The target is a winged helix-turn-helix domain-containing protein from Desulfovibrio.

Target sequence: MDEGMAREPEERGRREKARKAEHAARPMAGLSASASSPTVRLHLWLERDGDMCFGAGRAQLLFQVERLGSLKKAAESLGMSYRAAWGKIQRSEKALGFKLVESRGSRRQGIVLTPEGRAMAEWFQRWFERVESAAVDAASEVFPFPARRFQDDGGESPLR

Starting minibinder: MTEDEKVAAKAFQDVLEALQKSGGGIVNMELDLTAEQVDIFLALLEDNLEKIEIKDIELKEDPETGRFKIKLEIKKPEEEQ

Computed backbone of the complex, before any changes:
């Protein structure tokens, strides 16, 4: 009478499980545990009726106008021509249906943000930050490695 | 002074003359300038906002020539308190 003894199924299951875990634990090439984690980068923009409406470049431009007090200096700081800066603002104003900048004839001279322009840039920045947070969380859940924000690499705010 | 600077300066002087003739009303003007002349002209506008209130400005590039049409709606600024 042969017992038909199964060769320790529990041990065989452990070996197979350990082998699968070993393969699953191996890092991808270039993403070893000793290297810094990848950084999430994002491109976000709004369209209205299929046209570019507002995006990161527009937000950066408006923040520089506020900081520098001059649309010309803002354009220079971002490496764009003056006419390109005006054109971008004009196209966004048309798509949004409200003004983003205005000229001032009061005590302080210059091209300044309208209240709506300041609000739009700040709303975009808040939206970007929320989406970036969610993207980092999602990347960390999906990939076998943690993901970092751009600022975690010592970078400046992508919008400022 | 470069030729582009001369053309932009002339366009700017035309703006000032139109404002003076308006007697304080709104002026609508259209200009046609090269890309470099536009950049110089816009700098002149921004440097002289004590004399000019910009109500609206529209830039349209002609993609075949690279020239820009500029539509301006302007007036003299109200006096400072």
């Amino acid at each position: 009478m042969d017992e038909g003894m199964a060769r320790e199924p529990e041990e065989r299951g452990r070996r197979e499980k350990a082998r699968k875990a070993e393969h699953a634990a191996r890092p991808m090439a270039g993403l070893s545990a000793s290297a810094s984690s990848p950084t999430v980068r994002l491109h976000l923009w709004l369209e209205r009726d299929g046209d570019m409406c507002f995006g990161a470049g527009r937000a950066q431009l408006l923040f520089q106008v506020e900081r520098l007090g001059s649309l010309k200096k803002a354009a220079e700081s971002l490496g764009m021509s003056y006419r390109a800066a005006w054109g971008k603002i004009q196209r966004s104003e048309k798509a949004l249906g409200f003004k983003l900048v205005e000229s001032r004839g009061s005590r302080r001279q210059g091209i300044v943000l309208t209240p709506e322009g300041r609000a739009m840039a700040e709303w975009f920045q808040r939206w970007f930050e929320r989406v970036e947070s969610a993207a980092v969380d999602a990347a960390s859940e999906v990939f076998p490695f943690p993901a970092r924000r751009f600022q975690d690499d010592g970078g400046e705010s992508p919008l400022r | 002074m470069t030729e582009d600077e001369k053309v932009a300066a002339k366009a700017f002087q035309d703006v000032l003359e139109a404002l003076q003739k308006s007697g304080g009303g709104i002026v609508n003007m259209e200009l046609d300038l090269t890309a470099e002349q536009v950049d110089i002209f816009l700098a002149l506008l921004e440097d002289n906002l004590e004399k000019i209130e910009i109500k609206d400005i529209e830039l349209k590039e002609d993609p075949e020539t690279g020239r820009f049409k500029i539509k301006l709606e302007i007036k003299k600024p109200e006096e400072e308190q």

All structures and binding outcomes here are computed predictions, not laboratory measurements.

Problem 1. Is predicted binding lost with A43K, E46K and F68Y?

Solution. Yes, it declines sharply, and the starting design remains the running best. On the binder's second helix, Glu46 hydrogen-bonds to target Ser70, Tyr82 and the backbone of Leu71 and Lys72, while binder Ala43 touches target Lys72 and Tyr82. Binder Phe68 meets target Arg83. The variant cannot be placed reliably, plausibly because the new lysines repel target Lys72 and cannot accept hydrogen bonds.

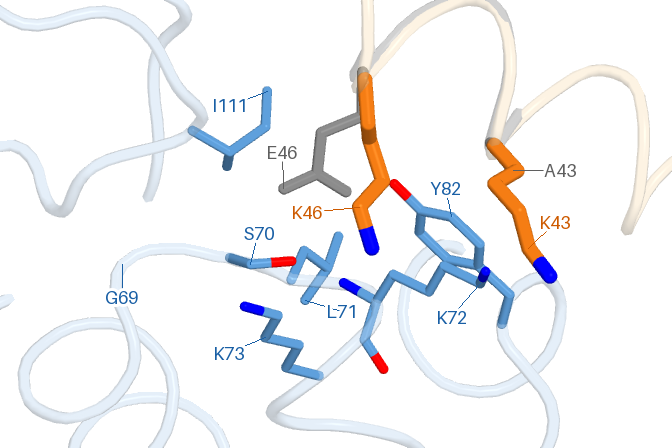
E46K and A43K overlaid on the earlier pose, with old side chains gray, new ones orange, and target residues, including Ser70, Lys72 and Tyr82, blue. The close-ups each come from a single predicted structure, whose polar contacts are dashed; some don't hold up in repeat predictions, and the text doesn't count them.

Problem 2. Are L49Q, L59D and F68R deleterious to modelled binding?

Solution. Yes, severely, so they are dropped. Binder loop residue Leu49 lies against target Ser103, Gly110 and Ile111. From the binder's strands, Leu59 and Phe68 meet target Arg83, with Leu59 also reaching target Trp86. No dependable pose emerges; making all these hydrophobic side chains polar probably costs packing.

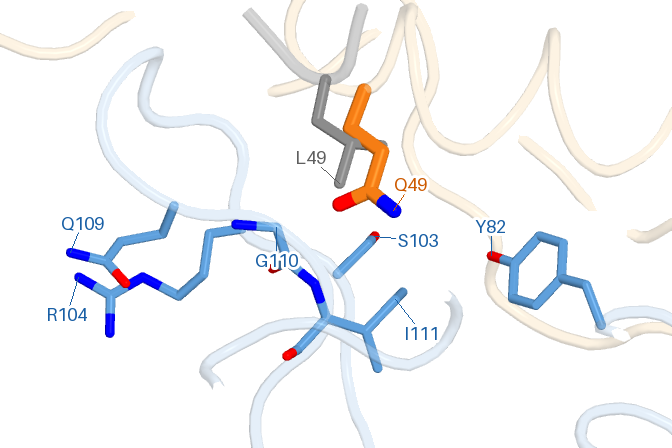
L49Q beside target Ser103, Gly110 and Ile111.

Problem 3. What is the predicted verdict on L49G, I57V and F68W?

Solution. Beneficial, and all three enter the running best. Binder Gly49 gives up the leucine's contacts and only grazes target Gly105 and Ser106, while binder Glu50 now meets target Arg107. Binder Val57 and Trp68 keep their predecessors' partners, target Trp86 and Arg83 respectively. Glycine may let the loop settle, or tryptophan may cover the arginine better, but this round cannot separate the effects.

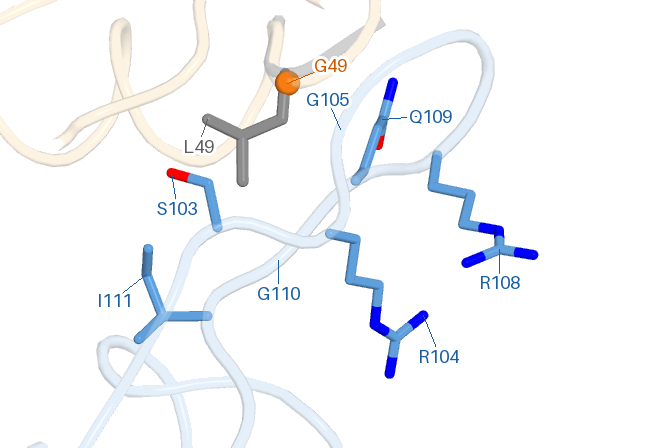
L49G near target Ser103, Gly105 and Ile111.

Problem 4. Are D39Y and L59N expected to undermine what the running best does well?

Solution. Yes, badly, and neither is kept. Binder Asp39, on the second helix, forms a salt bridge with target Arg83; tyrosine still hydrogen-bonds there but has no charge. Binder Leu59 contacts target Arg83 and Trp86, whereas asparagine touches target Trp86 and Ile111 and hydrogen-bonds to target Tyr82. The binder sits differently, and its new contacts apparently fail to compensate.

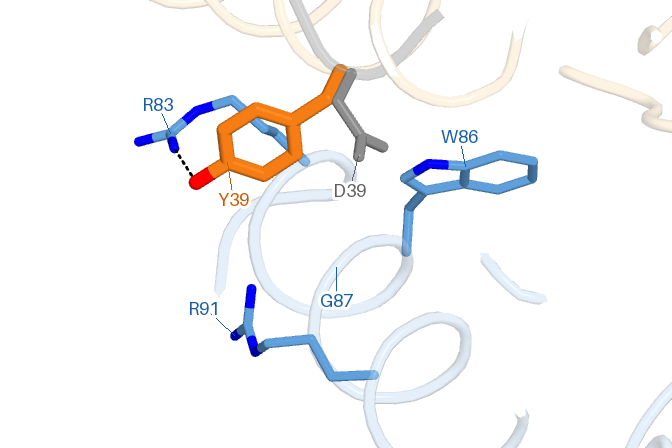
D39Y near target Arg83, Trp86 and Gly87, with the old binder overlaid on the new pose.

Problem 5. Is computed binding lost with L42N and V57I?

Solution. Yes, it falls steeply, and the pair is discarded. Binder Leu42 reaches from the second helix to target Tyr82, Arg83 and Trp86, and the variant has no trustworthy placement. V57I merely restores the starting side chain beside target Trp86, so suspicion falls on the polar asparagine among aromatic rings.

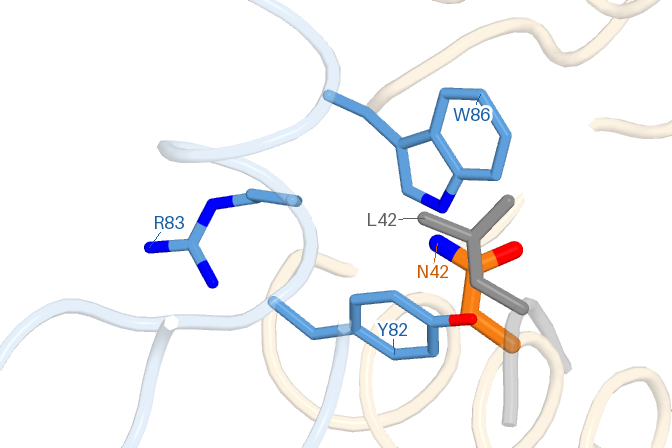
L42N among target Tyr82, Arg83 and Trp86.

Problem 6. Are E46Q, D56E and P77N deleterious to predicted binding?

Solution. Yes, highly, so the running best stands. Beforehand, binder Glu46 hydrogen-bonds to the target backbone, binder Asp56 pairs with target Lys99, and binder Pro77 touches target Gly105. Afterward, the pose is uncertain. Glutamine keeps glutamate's size but loses its charge and trades an acceptor oxygen for a donor, probably a poor match for backbone NH groups.

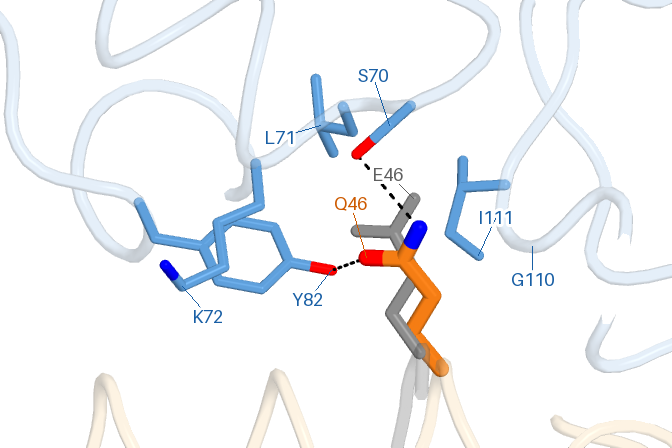
E46Q beside target Ser70, Leu71, Lys72 and Tyr82.

Problem 7. What is the computed verdict on A35V and P77A?

Solution. Strongly detrimental, and both are dropped. Binder position 35, on the second helix, still touches target Arg83, and loop position 77 still touches target Gly105. Binder Val38 gains contact with that arginine, while binder Glu50 leaves target Arg107. These modest shifts do not explain so large a decline.

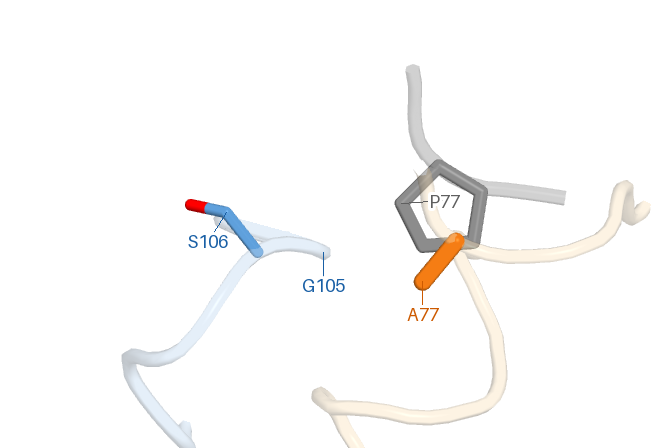
P77A next to target Gly105 and Ser106.

Problem 8. Do E46P, K55S and E78Q undermine the running best's modelled binding?

Solution. Yes, greatly, and none is retained. Binder Lys55 has a backbone hydrogen bond to target Lys99, and binder Glu78 only brushes target Ser106. The variant yields no credible pose. Proline is the likeliest cause, since it removes the hydrogen-bonding carboxylate of binder Glu46 and may distort its helix.

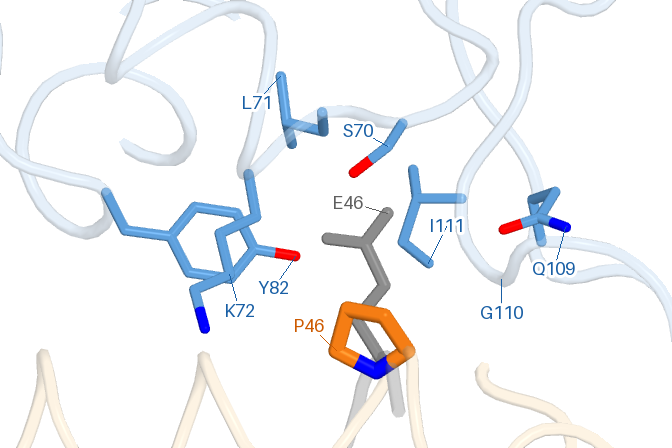
E46P near target Ser70, Tyr82 and Ile111.

Problem 9. Is predicted binding lost with K55E and V57A?

Solution. Yes, it declines, though less drastically, and the running best is unchanged. On the binder's second strand, position 55 loses its backbone hydrogen bond to target Lys99, while Ala57 still reaches target Trp86, presumably covering less of the ring than valine. Binder Glu50 also parts from target Arg107.

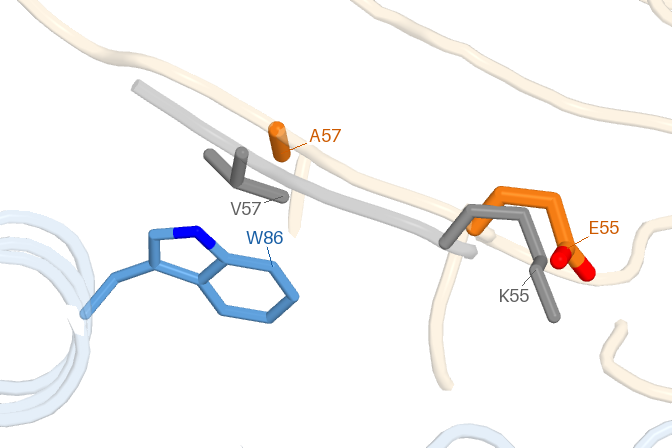
V57A and K55E with target Trp86.

Problem 10. Are D39A, E53M and I54R deleterious to computed binding?

Solution. Yes, very, so all are set aside. On the binder's second strand, Glu53 skims target Ser103, while Ile54 makes a backbone hydrogen bond to that serine and leans on target Trp86. The new contacts cannot be read reliably. Losing the salt bridge to target Arg83 or replacing a hydrophobic contact with a charge could each be responsible.

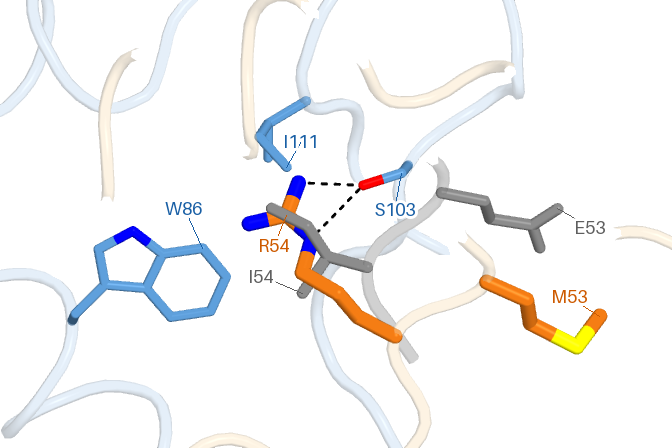
I54R and E53M near target Trp86, Ser103 and Ile111.

Problem 11. What is the modelled verdict on D39E, L42F and E46L?

Solution. Heavily detrimental, and nothing carries forward. These binder positions line the helix face that meets target Tyr82 and Arg83, and no convincing pose survives. Leucine cannot supply glutamate's side-chain hydrogen bonds, although the longer acid at 39 or the bulkier ring at 42 may also fit poorly.

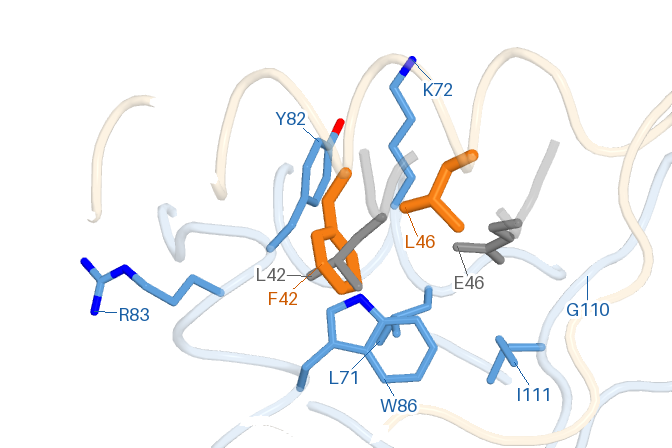
E46L and L42F beside target Tyr82, Arg83 and Trp86.

Problem 12. Are L42W and I54A predicted to undermine the running best?

Solution. Yes, by a wide margin, and they are discarded. Binder Leu42 and Ile54 both rest against target Trp86, whereas the variant's placement is unresolved. Tryptophan may crowd one site while alanine leaves a gap at the other.

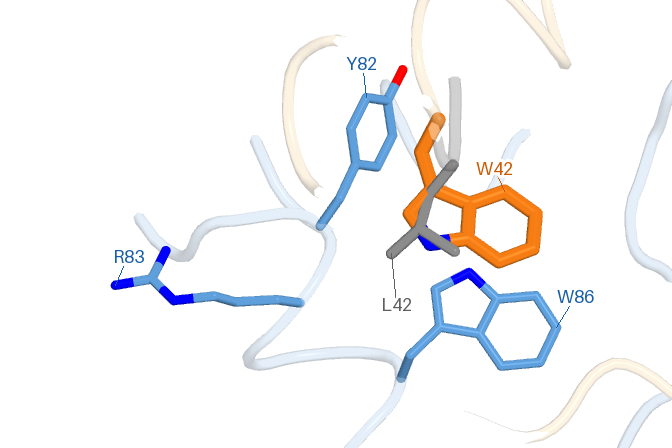
L42W among target Tyr82, Arg83 and Trp86.

Problem 13. Is modelled binding lost with E53V and D56S?

Solution. No, it is gained, and both replacements join the running best. Binder Asp56 forms a salt bridge with target Lys99 but also lies near the like charge of target Glu93. Neutral serine only grazes the lysine, so relief from repulsion may outweigh the lost bridge. Binder Val53 remains peripheral, brushing target Ser103 and now Gly105, and binder Gly49 gains a backbone-to-backbone hydrogen bond with target Ser106. Neither replacement can be credited alone.

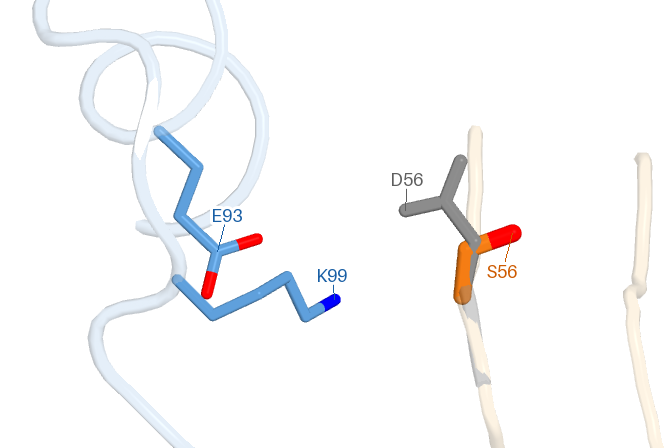
D56S with target Glu93 and Lys99.

Problem 14. Are D39A, V57M and P77H deleterious to predicted binding?

Solution. Yes, markedly, and the running best holds. Binder Asp39, Val57 and Pro77 contact target Arg83, Trp86 and Gly105 respectively, but the variant finds no reliable pose. Every round replacing Asp39 fares badly, which implicates its salt bridge, though other replacements always accompany it.

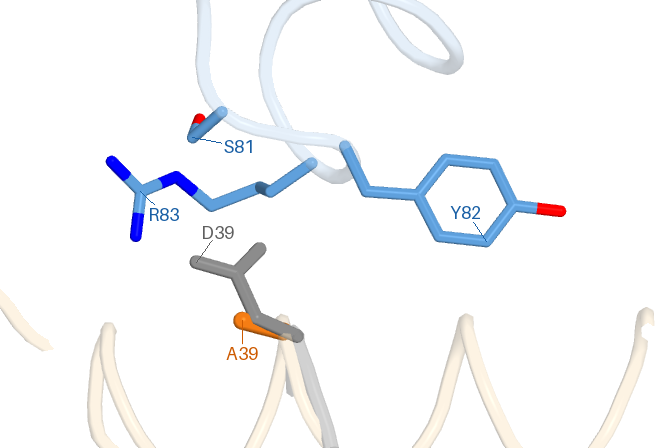
D39A near target Ser81, Tyr82 and Arg83.

Problem 15. What is the predicted verdict on A35P and E46Q?

Solution. Severely detrimental, and neither is adopted. Binder Ala35 touches target Arg83, and binder Glu46 hydrogen-bonds to the backbone of target Leu71, Lys72 and Ile111. The variant's contacts are uncertain. Glutamine again looks like a poor substitute, but proline in the helix could also do damage.

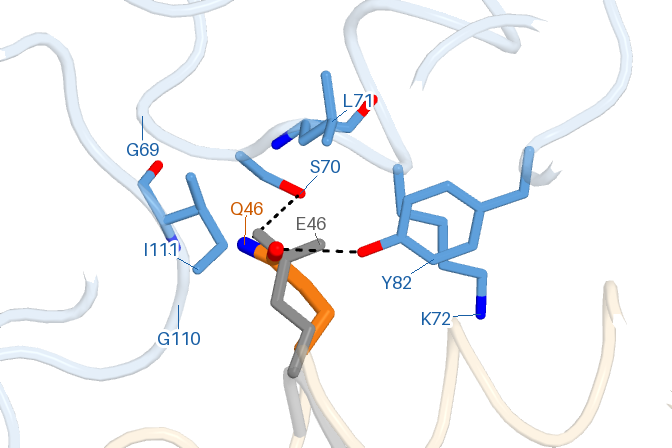
E46Q with target Leu71, Lys72, Tyr82 and Ile111.

Problem 16. Do E5Q and E58N undermine the running best's computed binding?

Solution. No, the variant keeps pace, though it is not adopted. Binder position 5, on the first helix, has no lasting target contact either way. Binder Asn58 meets target Gln90 more fully than glutamate does, and binder Leu59 gains a backbone hydrogen bond there. Meanwhile binder Ile54 and Leu59 leave target Trp86, so gains and losses may cancel.

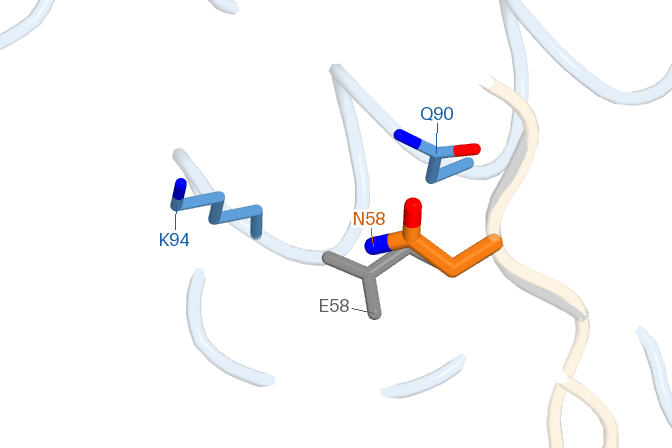
E58N beside target Gln90 and Lys94.

The overall best comes from round 13. It carries L49G, E53V, D56S, I57V and F68W, and is predicted to bind far better than the start.

Final sequence: MTEDEKVAAKAFQDVLEALQKSGGGIVNMELDLTAEQVDIFLALLEDNGEKIVIKSVELKEDPETGRWKIKLEIKKPEEEQ

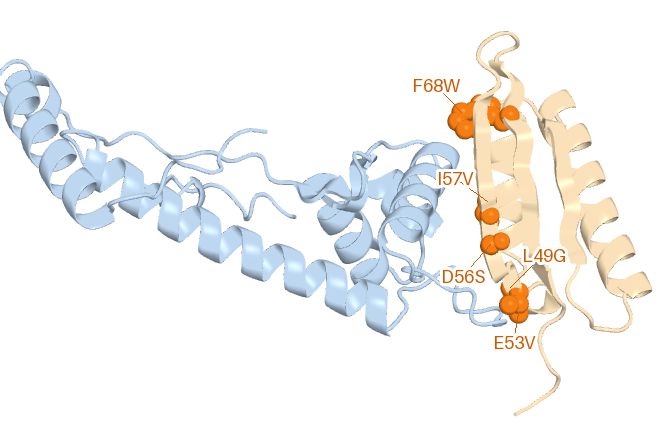
The final complex, with the target pale blue, the binder pale orange, and side chains that differ from the start as orange spheres.

The predictions favor a binder helix that offers Asp39 to target Arg83, a medium-sized hydrophobic Leu42 to target Tyr82 and Trp86, and the Glu46 carboxylate to target Ser70, Tyr82 and the nearby backbone. On the binder's strands, they favor hydrophobic Ile54, Val57 and Leu59 around target Trp86, and aromatic Trp68 against target Arg83. At the binder's edges, they favor glycine at 49 and uncharged residues at 53 and 56. They disfavor removing the acids at 39 and 46, putting proline in that helix, and making the hydrophobic contacts around target Trp86 polar or very different in size. Since every round combines replacements, each single-position preference remains an inference.